Scientist: The target is a DUF3077 domain-containing protein from Gammaproteobacteria: MSLGNWNGLLPKHEAIKEMSTDELRKTADSTKEYACVLAHGISGIGNLLACTASNGETGLSDQAVTSVGWMLESMGTLISNLVDTQAAAEYHLQAKLPRA

The starting minibinder is: SEKEREESYKQLASLIAHIEDLRDNVEKNSSDDDKVAKKLYSILSDIIKSLKGLLAFAIKPGKGGEVDDDEAEEEVEELIEEAKNQ

All structures and outcomes here are computed, not measured.

In round one, does the binder with S8->Q + L12->F + S14->V bind less or more avidly?

Colleague: Less avidly, by prediction. In the binder's first helix, S8 hydrogen-bonds to the target's G8 backbone, L12 rests against target W6 and L9, and S14 has no steady partner. Larger side chains may crowd that loop, but the variant's placement is uncertain.

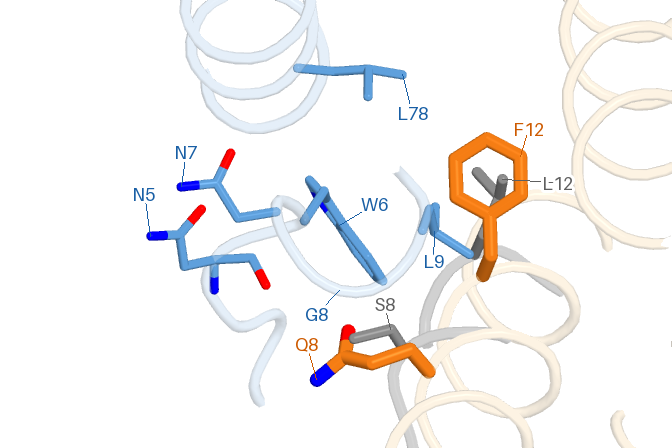
S8->Q + L12->F near target W6, G8 and L9, with old side chains gray, new ones orange and target residues blue. Dashes in these pictures mark polar contacts in a single prediction; the discussion ignores those that don't recur across predictions.

Scientist: Would E4->D + R5->Y + I47->S strengthen the starting design's grip?

Colleague: No, the predicted grip weakens. Originally, binder E4 forms a salt bridge with target K12, R5 meets target G8, and second-helix I47 covers target G41 and M75. No reliable arrangement emerges, though serine plausibly sacrifices nonpolar packing.

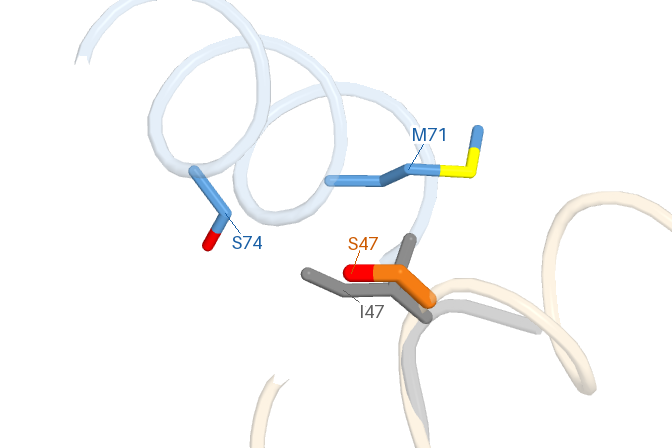
I47->S near target M71 and S74, with the old binder overlaid on the new pose.

Scientist: Does K39->R + I43->V + F57->Y make the association less stable?

Colleague: Yes, less stable as modelled. Binder K39 and I43 share target L48, while F57 lies against target S30 and Y34. The swaps are conservative, and without trustworthy new contacts the loss is unexplained.

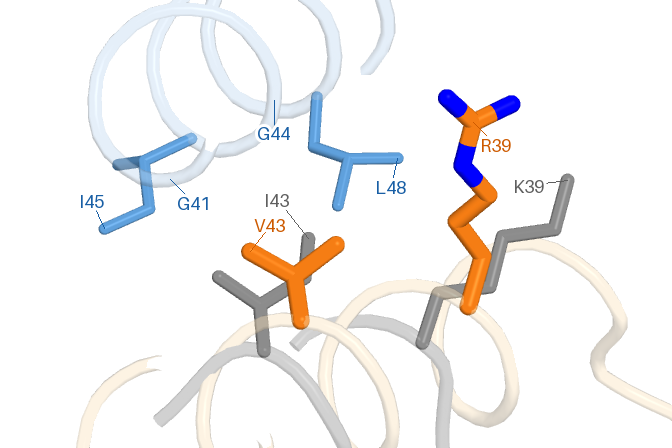
I43->V + K39->R near target G44, I45 and L48.

Scientist: Is R5->G + H18->T + I47->W expected to increase affinity?

Colleague: No, a decrease is expected. Binder H18 originally hydrogen-bonds to the target's S67 backbone. The new geometry is unclear, but glycine may loosen the binder's helix, and tryptophan may be too bulky against target G41.

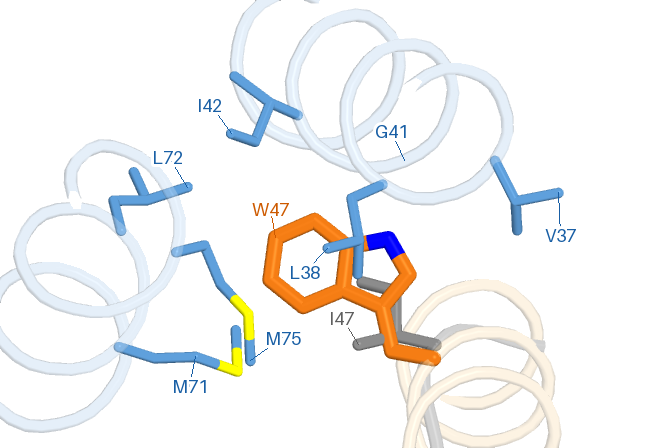
I47->W near target G41, M71 and M75.

Scientist: Does it bind better with L51->W + G53->F + L54->F?

Colleague: No, predicted binding is worse. Binder L51 touches target L38, the G53 backbone hydrogen-bonds to target Y34, and L54 meets target L9 and Y34. The added aromatics could overfill this patch, although their positions are unresolved.

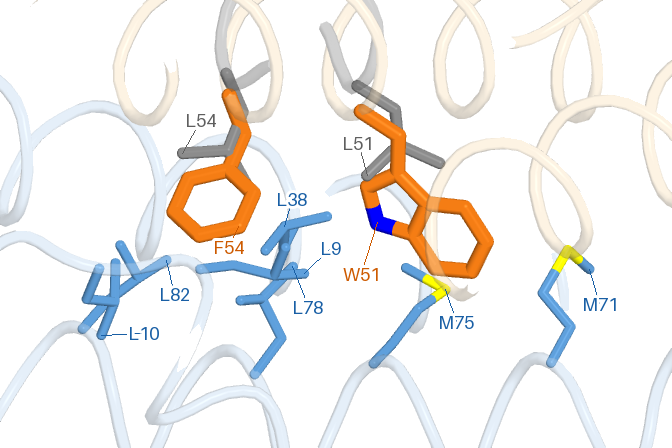
L54->F + L51->W near target L9, L38 and L78.

Scientist: What is your best estimate for D21->E + I43->D: stronger, weaker or preserved binding?

Colleague: Weaker, by the computed estimate. Binder D21 has no consistent contact, whereas I43 sits against target G44, I45 and L48. Burying a charge there is probably costly, though the variant cannot be placed reliably.

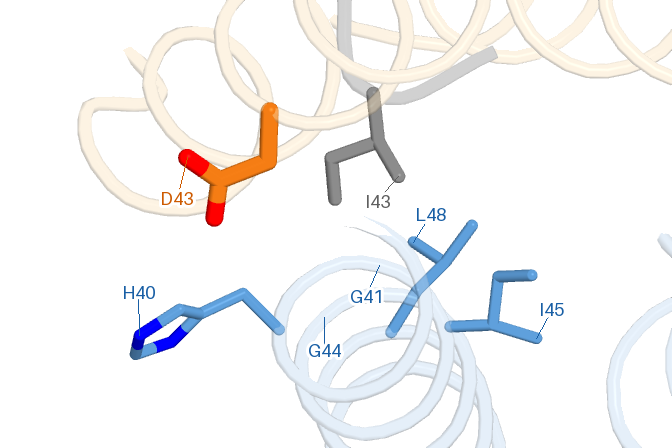
I43->D near target G44, I45 and L48.

Scientist: Does S8->H + L12->V + F57->Y bind less or more avidly?

Colleague: Less avidly, in the model, so the starting design stays. The new contacts are uncertain. Histidine may crowd target G8 where serine fits, and valine may fall short of target W6 and L9.

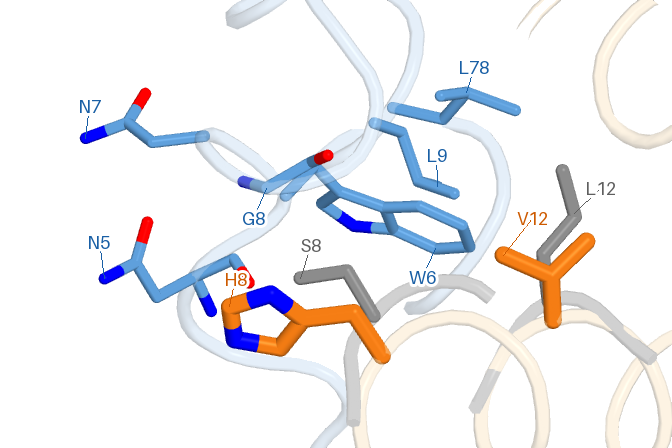
S8->H + L12->V near target W6, G8 and L9.

Scientist: Would F57->W + A58->S + P61->I strengthen the grip?

Colleague: Yes, predicted binding strengthens greatly. Binder W57 keeps target S30 and Y34, reaches target L10, T27 and T31, and hydrogen-bonds to S30. Binder S58 adds a hydrogen bond to the target's L9 backbone, which alanine's side chain cannot make. Binder I61 meets target P11, where proline had no steady contact. Any of these may contribute, and all three carry forward.

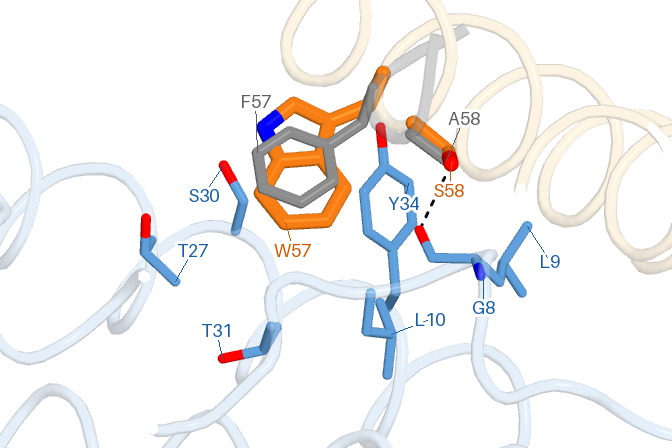
F57->W + A58->S near target L9, S30 and Y34.

Scientist: On that new design, does Q11->L + L15->A + S50->Y destabilize the association?

Colleague: Yes, computed stability falls sharply. Binder Q11, L15 and S50 touch target W6, S74 and V37, respectively. Alanine may leave a gap and tyrosine may clash, but there is no dependable structure to check.

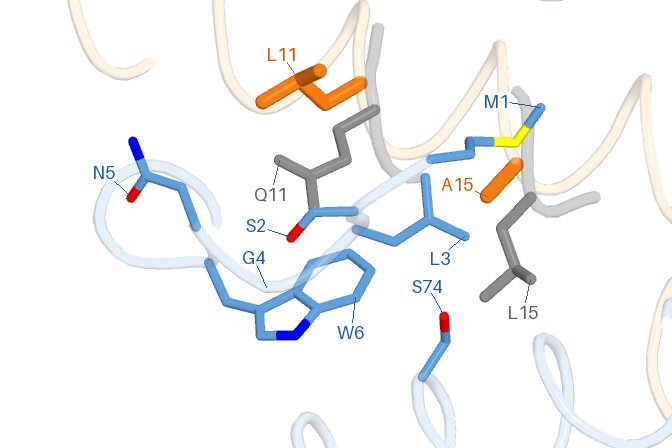
Q11->L + L15->A near target W6 and S74.

Scientist: Is Q11->D + L54->T expected to raise affinity?

Colleague: No, a large decrease is expected. Binder D11 only grazes target L3, N5 and W6. Binder T54 keeps target Y34 but loses L9, and binder W57 loses its hydrogen bond. Threonine may be too short and polar for this patch.

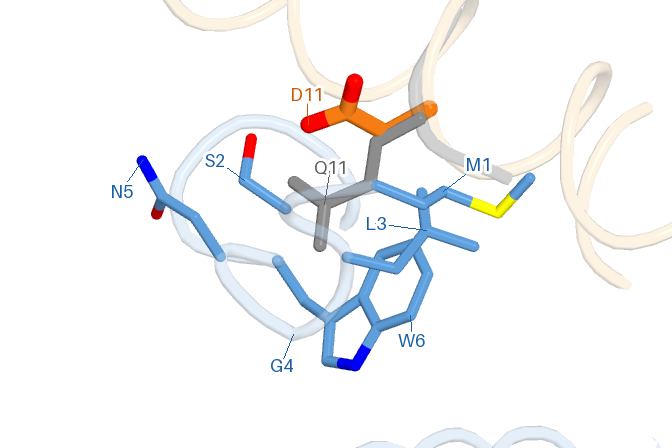
Q11->D near target L3, N5 and W6.

Scientist: Does it bind better with Q11->D + D46->K?

Colleague: Yes, better by prediction, and both swaps stay. Binder D11 retains target W6, adds G4 and hydrogen-bonds to the N5 backbone. Binder position 46 has no steady contact either way. Since aspartate is tolerated here, L54->T is the likelier culprit in the previous round.

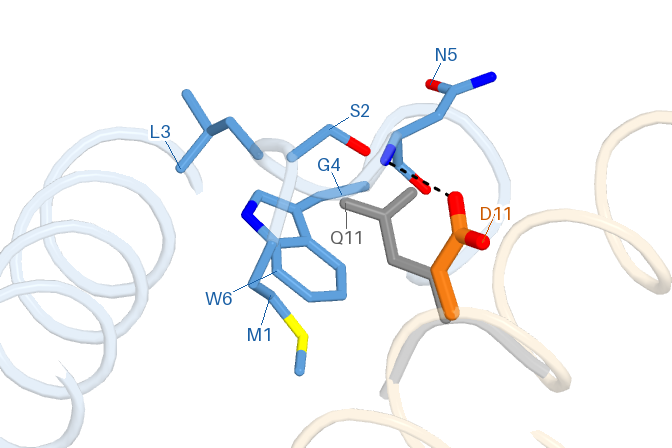
Q11->D near target G4, N5 and W6.

Scientist: Would you estimate that L54->T + W57->L + L79->E strengthens, weakens or preserves binding?

Colleague: It greatly weakens modelled binding. Binder T54 trades target Y34 for L78, and binder L57 keeps only target Y34, suggesting that leucine cannot replace the broad ring. Third-helix E79, like the leucine before it, has no steady target partner. Binder E4 also loses its salt bridge.

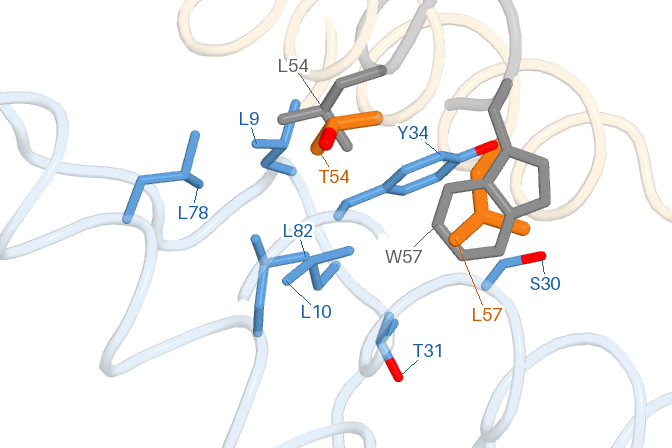
W57->L + L54->T near target S30, Y34 and L78.

Scientist: Does E4->L + L15->V + I43->F bind less or more avidly than the best design so far?

Colleague: Far less avidly, by prediction. The fit is unresolved, but leucine cannot form a salt bridge with target K12. Valine may also cover target W6 and S74 poorly, and phenylalanine may crowd target G44.

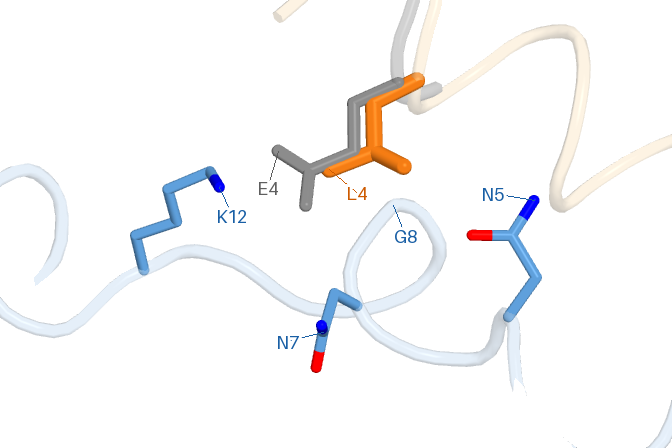
E4->L near target N7, G8 and K12.

Scientist: Would H18->M + W57->F + I61->P tighten the grip?

Colleague: No, the computed grip is much weaker. Binder M18 touches target M71 instead of M1 and S67, losing a hydrogen bond. The two reversions give up target L10, T31 and P11, which suggests that the reach of binder W57 and I61 matters.

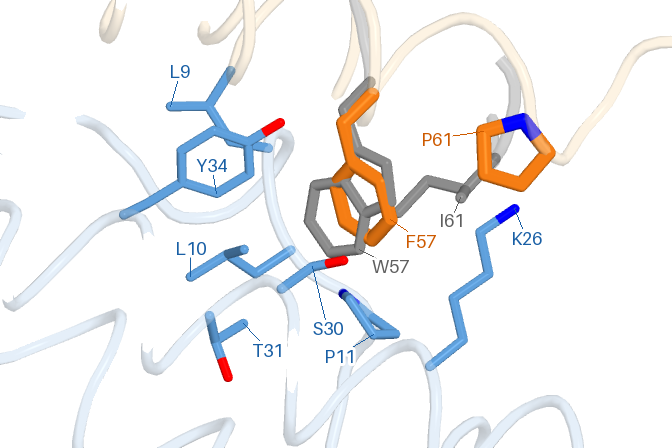
W57->F + I61->P near target L10, P11 and Y34.

Scientist: Does H18->V + I19->A + S50->A make the association less stable?

Colleague: No, it is predicted to become more stable, and all three carry forward. Binder V18, A19 and A50 still touch target S67, M71 and V37, respectively, although V18 lacks histidine's hydrogen bond. Binder L15 gains target M71, and binder L54 regains target L9, while some other contacts disappear. Smaller side chains may let the helices settle together.

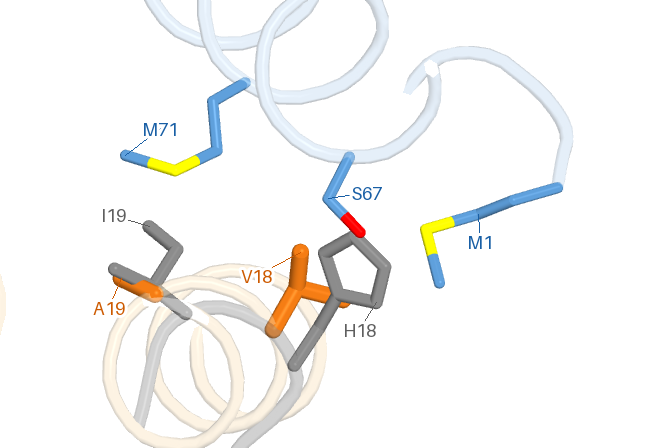
H18->V + I19->A near target S67 and M71.

Scientist: Is S8->Y + L22->W + L51->V expected to increase affinity?

Colleague: No, a steep drop is expected. Binder S8 hydrogen-bonds to the target's N5 and G8 backbones, while binder L22 and L51 meet target A64 and L38. Large rings probably fit poorly, though the new placement is doubtful.

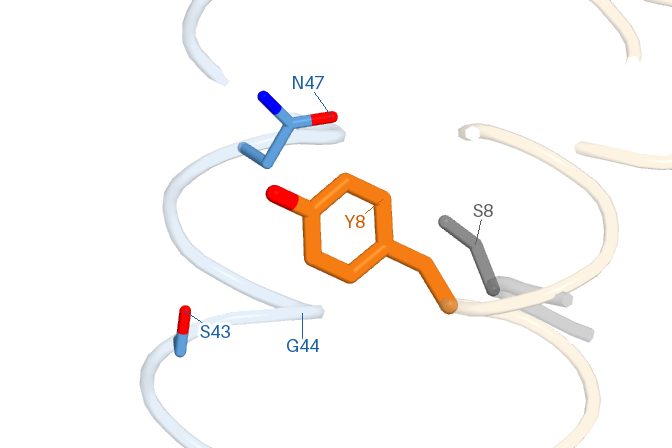
S8->Y near target S43, G44 and N47, with the old binder overlaid on the new pose.

Scientist: Does it bind better with L15->Q + I47->M?

Colleague: No, far worse in the model. Binder Q15 keeps target S74 but loses M71. Binder M47 keeps target G41 but loses M71 and M75. Losing nonpolar packing against those methionines is a plausible cause.

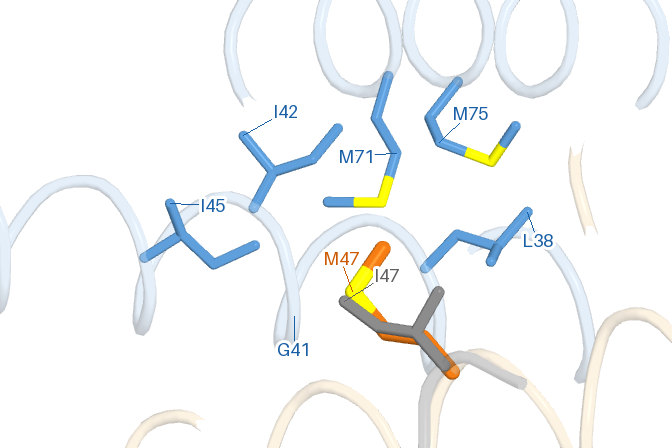
I47->M near target G41, M71 and M75.

Scientist: What is your estimate for I43->L + L54->H + S58->T?

Colleague: Predicted binding weakens greatly. Binder I43 fits against target G41, G44 and L48, L54 against target L9, Y34 and L82, and S58 bonds to the target's L9 backbone. Histidine may be too polar and the altered branching awkward, but the new contacts are unknown.

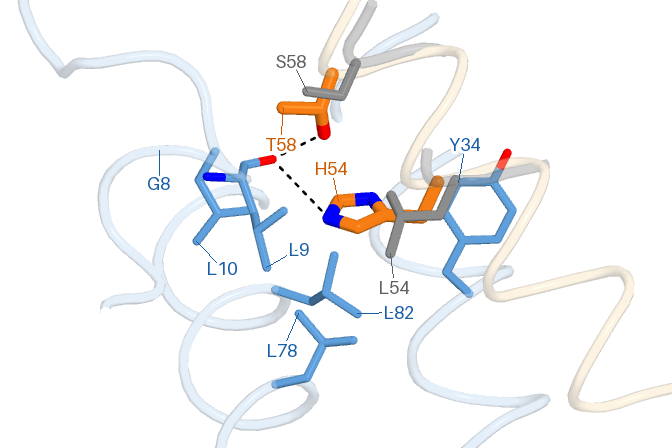
L54->H + S58->T near target L9, Y34 and L82.

Scientist: Which design is best overall?

Colleague: The one from round fifteen, predicted to bind far better than the start. It carries Q11->D + H18->V + I19->A + D46->K + S50->A + F57->W + A58->S + P61->I.

Its sequence is: SEKEREESYKDLASLIAVAEDLRDNVEKNSSDDDKVAKKLYSILSKIIKALKGLLAWSIKIGKGGEVDDDEAEEEVEELIEEAKNQ

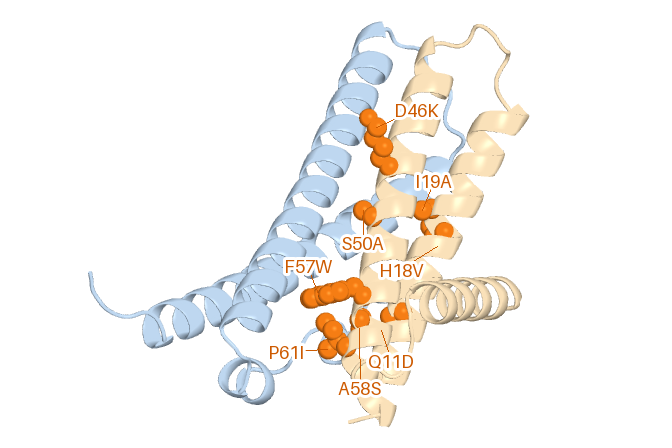
The final complex, with the target pale blue, the binder pale orange and side chains that differ from the start as orange spheres.

Scientist: What does this target want from a binder?

Colleague: The predictions favor two helices presenting aliphatic side chains, with binder L15, I43, I47 and L54 covering target G41, L48, M71, M75 and Y34. Compact residues suit binder positions 18, 19 and 50, while a broad tryptophan at 57 spans target T27 to Y34.

Along the target's N-terminal loop, they favor short backbone hydrogen-bonding partners at binder 8, 11 and 58, glutamate at 4 for target K12, leucine at 12 for target W6 and L9, and isoleucine at 61 for target P11.

They disfavor bulk at binder 8, polar residues at 15, 43, 47 or 54, aromatics at 43, 47 or 54, and a smaller side chain at 57. Because the swaps always come in groups, each single-position preference remains an inference.